Client: What is the target?

Consultant: A Myb-like domain-containing protein, or possibly one domain of it. The site spans helices, loops and a strand, and includes several positively charged side chains.

Client: The target's sequence is MKCKSGFSKENLETYEVDGIKYRKSNHRMIYNPEFHENHGKKWSEEDKAYLVQMRPAMKWADLSLALGRTHDVCADKYYELKKQGKLEYYKNLEA

My starting nanobody is EVQLVESGGGLVQAGGSLRLSCVASGIILSYNYMAWYRQPPGNERDWVATIGGTIIHYADSVKGRFTVSRDNAKNTLYLQMNSLEPEDTATYYCWDDDDEIWGQGTLVTVSS

In silico complex, binder last:
């Protein structure tokens, strides 16, 4: 009967600053339609190129705001492209 | 290359204290949100504490007993653990959220 205590509810706790919700454990902004306007939208070739080209210079929090998607969605896309061997393709994609 | 190295774990009696250290290299620790997590034997990693910018947050289970801090000159994150309980037995990990890097962990065993 000990199986419920293995994954802490504390990993999921949030807090608010000026009406914006964040995860306590990592300070990632919780989904907010005012900041994440592209939530659920298809990733254009332009947005993928931006993500890959700017990641070396931008933290996930800044990329999240620039792309209108949560930190988690941006990071997941980046690692998906890496797994597919596409980082060099998008790094070199010209506008 | 970003690297995090934890130390300071060991065996301690219930009611005792330990201070854990996490030395960072390849980053300036104060620029990132840093956290302590712990993994009790046979369980998942649980969040313990976070420090970054002007914020500090604690899991309810450690509030009032644990203190997270940092020494920017040494690029080191600390976890002061007081009033230790057997339930605090775990491997403790340092985490850098933006770089998504874990340290190797340091084992804390609290005996009753």
């Amino acid at each position: 009967m000990k199986c419920k205590s293995g994954f802490s509810k504390e990993n999921l706790e949030t807090y608010e600053v000026d009406g914006i919700k964040y995860r306590k454990s990592n300070h990632r902004m919780i989904y907010n339609p005012e900041f994440h306007e592209n939530h659920g939208k298809k990733w254009s070739e332009e947005d993928k190129a931006y993500l890959v080209q700017m990641r070396p210079a931008m933290k996930w929090a800044d990329l999240s705001l620039a792309l209108g998607r949560t930190h988690d969605v941006c990071a997941d896309k980046y690692y998906e492209l890496k797994k597919q061997g596409k980082l060099e393709y998008y790094k070199n994609l010209e506008a | 290359e970003v690297q995090l190295v934890e130390s300071g774990g060991g065996l301690v009696q219930a009611g005792g204290s330990l201070r854990l250290s996490c030395v960072a290299s390849g980053i300036i620790l104060s620029y990132n949100y840093m956290a302590w997590y712990r993994q009790p034997p046979g369980n998942e990693r649980d969040w313990v504490a976070t420090i970054g910018g002007t914020i500090i947050h604690y899991a309810d289970s450690v509030k009032g007993r644990f203190t997270v801090s940092r020494d920017n000159a040494k690029n080191t994150l600390y976890l002061q653990m007081n009033s230790l309980e057997p339930e605090d037995t775990a491997t403790y990990y340092c985490w850098d959220d933006d770089d998504e890097i874990w340290g190797q962990g340091t084992l804390v065993t609290v005996s009753s």

How should I read your answers?

Consultant: The structures and outcomes come from a structural model, so they are plausible predictions that nobody has verified by measurement. Numbering is sequential along each chain, with no antibody scheme. Each mutant is made from, and compared with, the incumbent, the best design so far.

Client: For binding to the target, is the Y33R+H57Y+A59Y mutant an upgrade or a downgrade?

Consultant: A large predicted downgrade. In the starting binder, Tyr33 in CDR1 hydrogen-bonds and stacks against the target's His27. In CDR2, His57 rests on the target's Tyr15 and Lys24, and Ala59 on its Glu10. The mutant has no reliable pose, and the blame cannot be divided among the replacements.

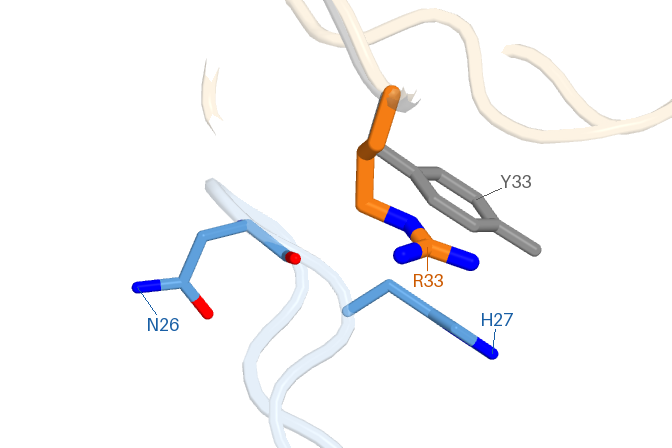
Y33R laid onto the earlier pose near target Asn26 and His27, with the old side chain gray, the new one orange and target residues blue. Here and below, any dashes link polar atoms that lie close in one sampled model; the text goes by what most predictions agree on, which may be fewer bonds.

Client: With Y33H alone, does the binder hold onto the target as well as before?

Consultant: No, it is predicted to hold on far less well. The model cannot place it with confidence. Histidine is smaller and more polar than tyrosine, so it may offer too little surface to the target's His27.

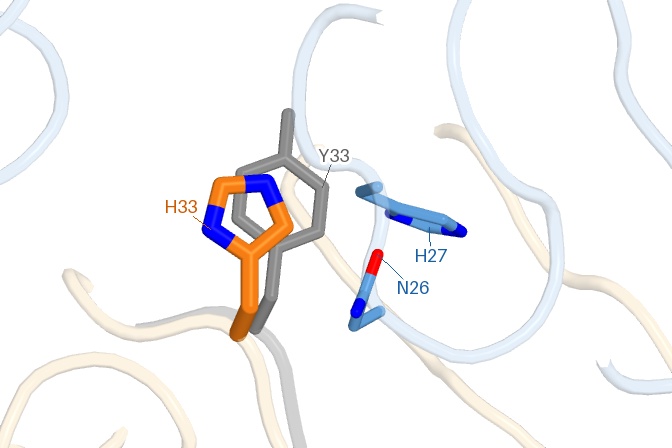
Y33H with target Asn26 and His27.

Client: Characterise the effect of D97N, in CDR3.

Consultant: Strongly unfavourable: predicted binding suffers. The binder's Asp97 lies against the target's Asn26 and forms a salt bridge with its Arg28. Asparagine touches and hydrogen-bonds to both, but lacks the charge. The binder's Asp98 also loses its bonds to the target's Arg55. Although the binder's Glu100 picks up Arg28, the charge at 97 seems hard to replace.

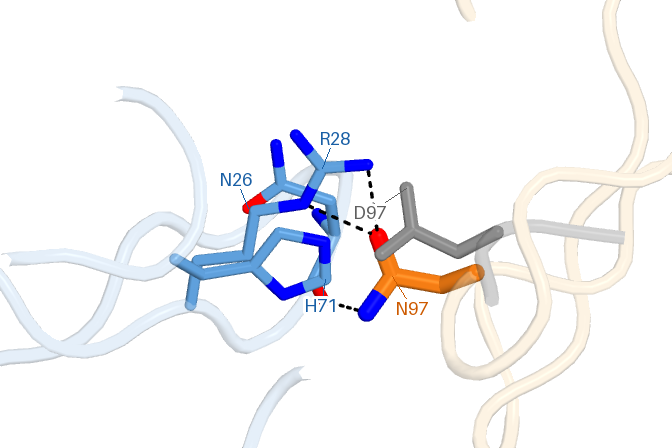
D97N with target Asn26, Arg28 and His71.

Client: N32L, in CDR1: keep or toss, binding-wise?

Consultant: Either, as predicted binding is about the same. The binder's Asn32 hydrogen-bonds to the target's Lys59, which leucine only grazes. That bond appears dispensable in this design. The incumbent stays.

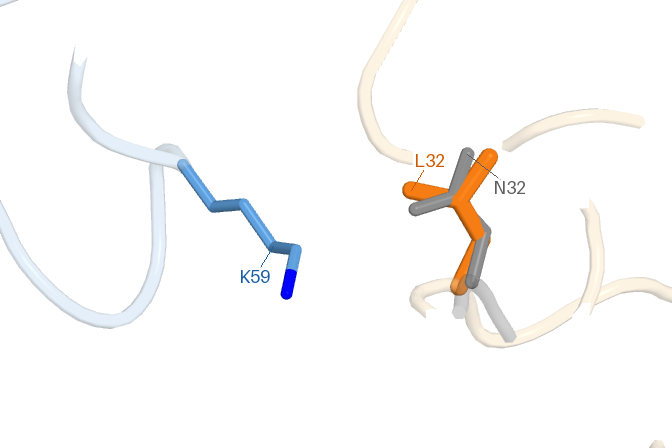
N32L with target Lys59.

Client: Is N32Y+Y33W+D98E an upgrade or a downgrade?

Consultant: A predicted upgrade, and the new incumbent. The binder's Tyr32 gives up the bond to the target's Lys59, while Trp33 lies against His27 without tyrosine's hydrogen bond. In CDR3, Glu98 keeps aspartate's salt bridge to the target's Arg55, its contact with Lys59 and its backbone bonds, and now also rests on Trp60. The binder's Glu100 trades the target's Tyr79 for a salt bridge with Arg28. A broader ring and a longer acid could both help, but this mutant cannot separate them.

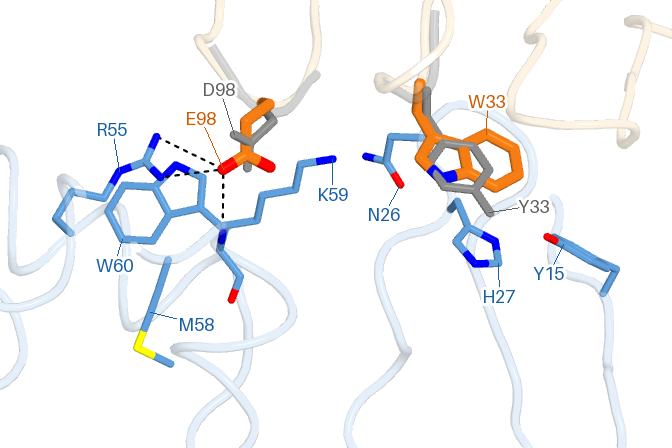
D98E and Y33W with target His27, Arg55, Lys59, Trp60 and their neighbours.

Client: Add H57L. Does the binder hold on as well as before?

Consultant: Yes, and even better in the prediction, so Leu57 is carried forward. Like histidine, it sits against the target's Tyr15 and Lys24. An aromatic ring and the hydrocarbon stem of a lysine plausibly suit a nonpolar partner. The binder's Thr50 also gains a hydrogen bond to the backbone of Lys24, and its Arg45 backbone bonds to the target's Asn11.

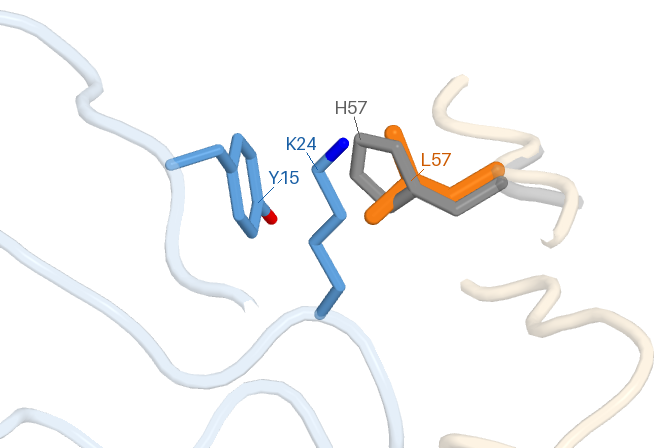
H57L with target Tyr15 and Lys24.

Client: How would you characterise W33Y?

Consultant: Very unfavourable for predicted binding. The binder's Trp33 covers the target's His27, and with tyrosine back there is no dependable pose. This isolates the value of tryptophan in the incumbent, probably through its larger ring. Tyrosine does support a pose in the starting design, so the surrounding residues matter too.

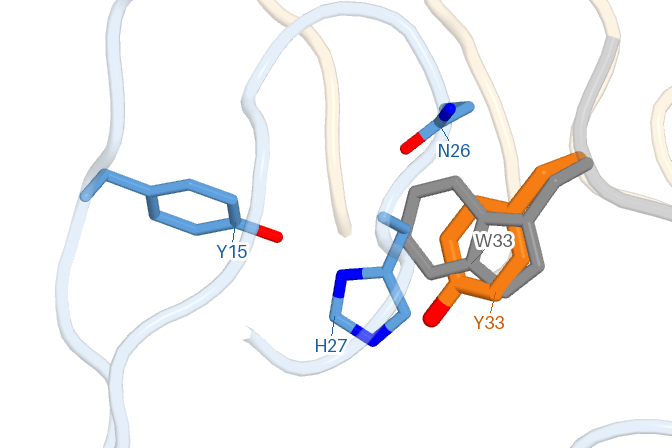
W33Y laid onto the earlier pose, with target Tyr15, Asn26 and His27.

Client: E98H: keep or toss?

Consultant: Toss; predicted binding worsens sharply. Histidine keeps its backbone bonds to the target's Arg55 and Trp60, but the salt bridge to Arg55 becomes an ordinary hydrogen bond, and the close fit against Lys59 and Trp60 goes. The binder's Asp97 also loses the target's Asn26 and Arg28. This basic patch seems to need an acid, as both aspartate and glutamate supply.

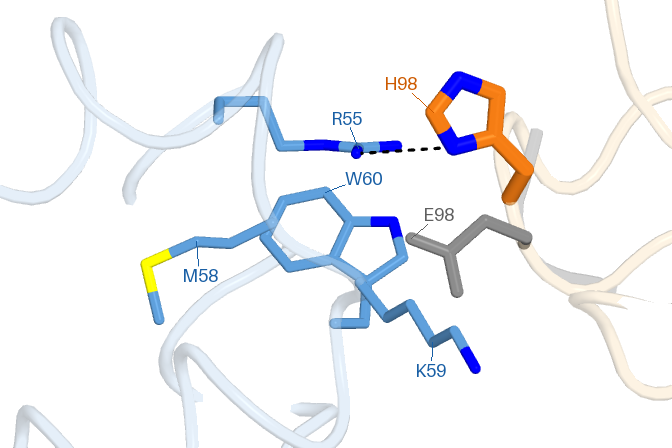
E98H with target Arg55, Met58, Lys59 and Trp60.

Client: Is Y32N an upgrade or a downgrade?

Consultant: An upgrade, by the prediction, and it becomes the incumbent. The binder's Tyr32 hardly reaches the target's Lys59, whereas asparagine restores the hydrogen bond. So the earlier triple replacement apparently improves despite Tyr32. Since leucine does no harm in the starting design, the gain may owe as much to removing the bulky ring as to the bond.

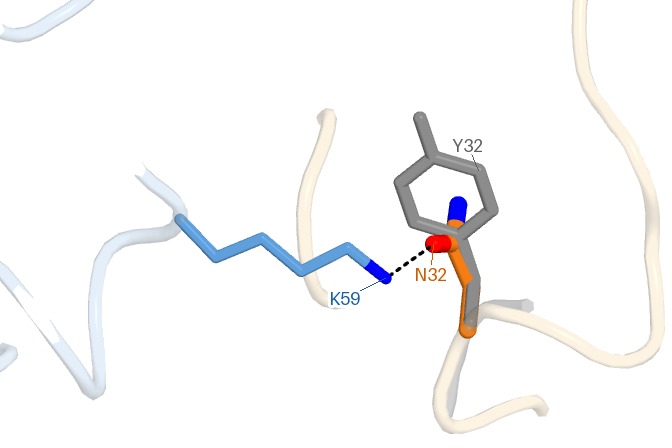
Y32N with target Lys59.

Client: Does the D97W mutant hold on as well as before?

Consultant: No, its predicted hold is far weaker, and no convincing pose emerges. Tryptophan removes the charge that pairs with the target's Arg28 and puts a large ring where the binder's Asp97 fits against Asn26. Lost charge and crowding could both contribute.

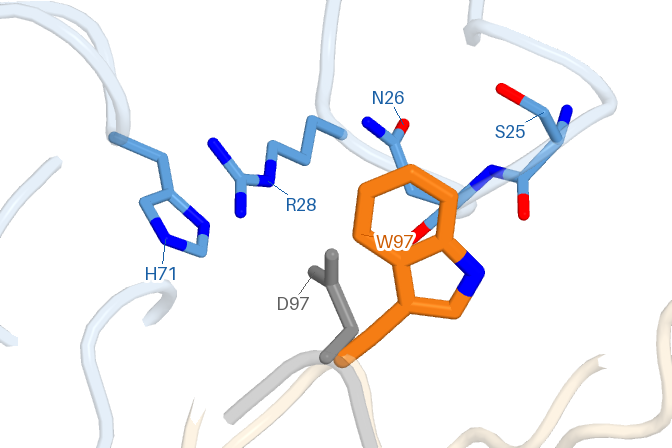
D97W laid onto the earlier pose, with target Ser25, Asn26, Arg28 and His71.

Client: Characterise the effect of Y31F+N32Y+A59T.

Consultant: Unfavourable: modelled binding suffers greatly. In CDR1, Phe31 keeps tyrosine's backbone bond to the target's Lys59, but Tyr32 loses asparagine's bond to it. Thr59 scarcely meets the target's Glu10, where alanine sits snugly, and the binder's framework Asp60 and Ser61 lose their hydrogen bonds to Glu10. Threonine's branch may disturb that stretch, though Tyr32 is already a known liability in these predictions and the shares are unclear.

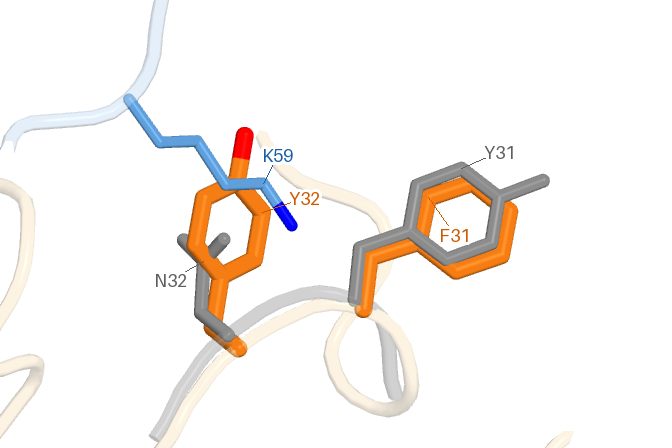
Y31F and N32Y with target Lys59.

Client: Y31S+T50R+L57I: keep or toss?

Consultant: Toss; binding is expected to be much worse, with no trustworthy pose. In the incumbent, Thr50 in CDR2 nestles against the target's Ser25 and bonds to the backbone there and at Lys24. A long, positive arginine may fit poorly in that space. But the replacements also alter the binder's Tyr31 beside the target's Lys59 and its Leu57 beside Tyr15, so the cause stays open.

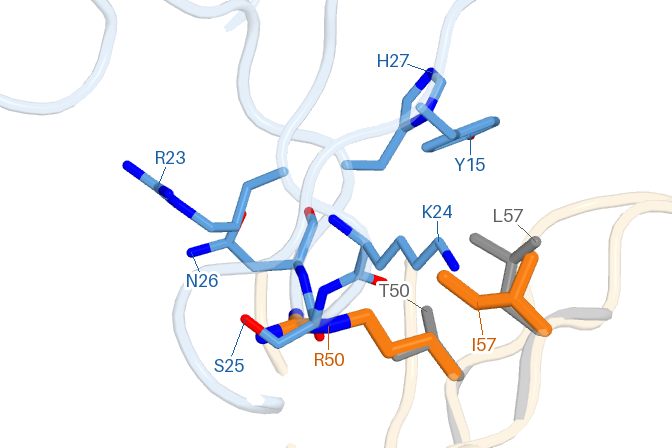
T50R and L57I laid onto the earlier pose, with target Tyr15 and the stretch from Arg23 to His27.

Client: Is D97E an upgrade or a downgrade?

Consultant: A predicted downgrade, though milder than with asparagine or tryptophan. Glutamate keeps the salt bridge to the target's Arg28 and the contact with Asn26, and adds bonds to Arg28 and His71. The binder's Thr50, meanwhile, no longer rests on the target's Ser25. These contacts do not readily explain the loss; perhaps the extra length shifts the binder.

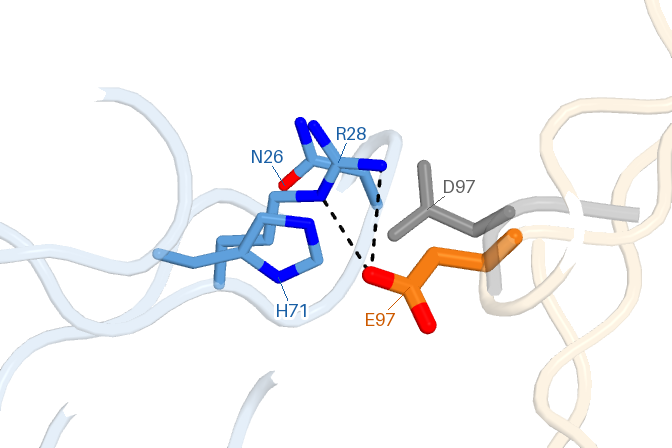
D97E with target Asn26, Arg28 and His71.

Client: Does A35F+L57G+D97S hold on as well as before?

Consultant: No, far less well in the model, which finds no settled pose. Phenylalanine adds bulk in CDR1 where Ala35 just brushes the target's Ser25. Glycine removes the side chain lying on the target's Tyr15 and Lys24, and serine drops the charge facing its Arg28. Any of these could be responsible.

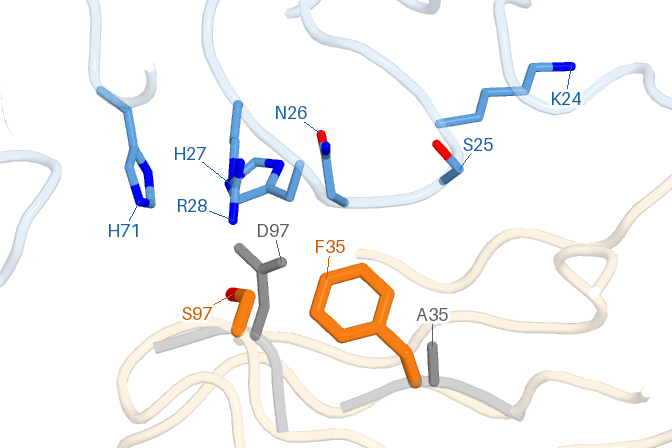
D97S and A35F with the target's Lys24 to Arg28 stretch and His71.

Client: What is the effect of I55W, in CDR2?

Consultant: Heavily unfavourable for predicted binding. The binder's Ile55 makes only glancing contact with the target's Tyr15, yet with tryptophan the pose becomes uncertain. So slight a contact does not explain this, though the ring may simply be too large.

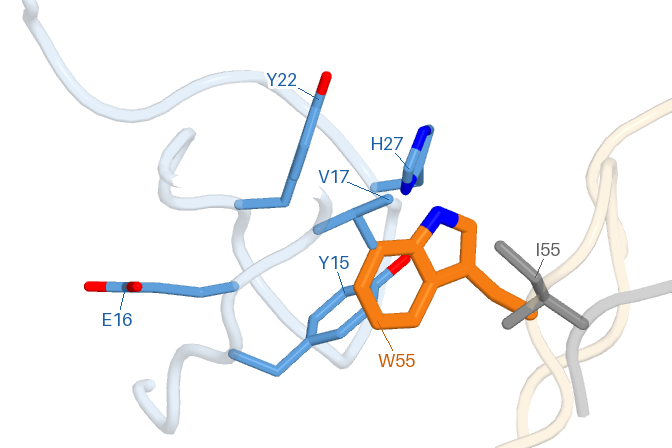
I55W laid onto the earlier pose, with target Tyr15, Glu16, Val17, Tyr22 and His27.

Client: A59P: keep or toss?

Consultant: Either; predicted binding is essentially unaffected. Proline rests on the target's Glu10 as alanine does. The binder's Asp60 is no longer close to the like charge of the target's Glu13, but no clear benefit follows. The incumbent keeps Ala59.

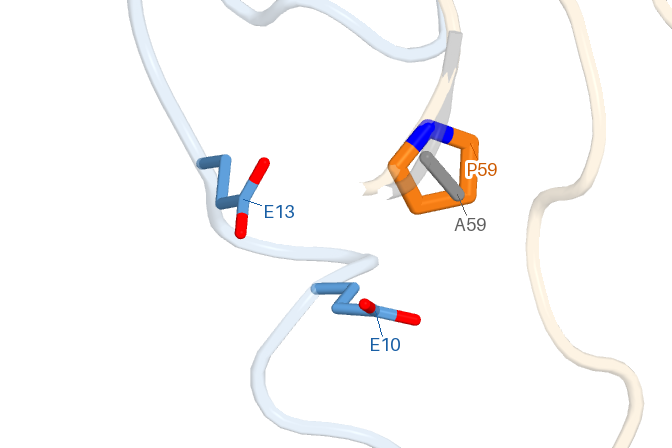
A59P with target Glu10 and Glu13.

Client: Which design is best overall?

Consultant: The starting nanobody with Y33W+H57L+D98E. It has a confidently modelled interface and is predicted to bind far better than the start. Its sequence is EVQLVESGGGLVQAGGSLRLSCVASGIILSYNWMAWYRQPPGNERDWVATIGGTIILYADSVKGRFTVSRDNAKNTLYLQMNSLEPEDTATYYCWDDEDEIWGQGTLVTVSS

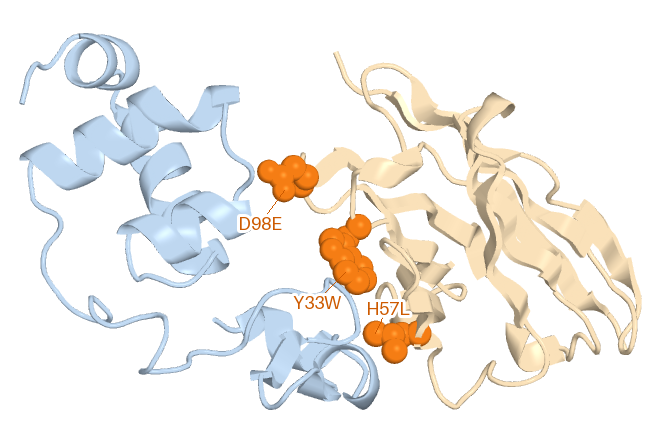
The whole final complex, target pale blue and binder pale orange, with side chains that differ from the start as orange spheres.

Client: So what does this target want from a binder?

Consultant: The predictions favour acids in CDR3: aspartate specifically at 97, facing the target's Arg28, and an acid at 98, glutamate in the best design, facing Arg55. They favour tryptophan at 33 against the target's His27, leucine at 57 against Tyr15 and Lys24, and asparagine over tyrosine at 32 beside Lys59. Alanine or proline suits 59.

The best design also keeps its Thr50 on the target's Lys24 and Ser25 backbone, and its framework Trp47, Asp60 and Ser61 around the target's Glu10, though none of these is changed on its own.

The predictions argue against removing the charge at 97 or 98, lengthening 97, shrinking the ring at 33 or putting tryptophan at 55. Extra contacts alone do not promise better predicted binding.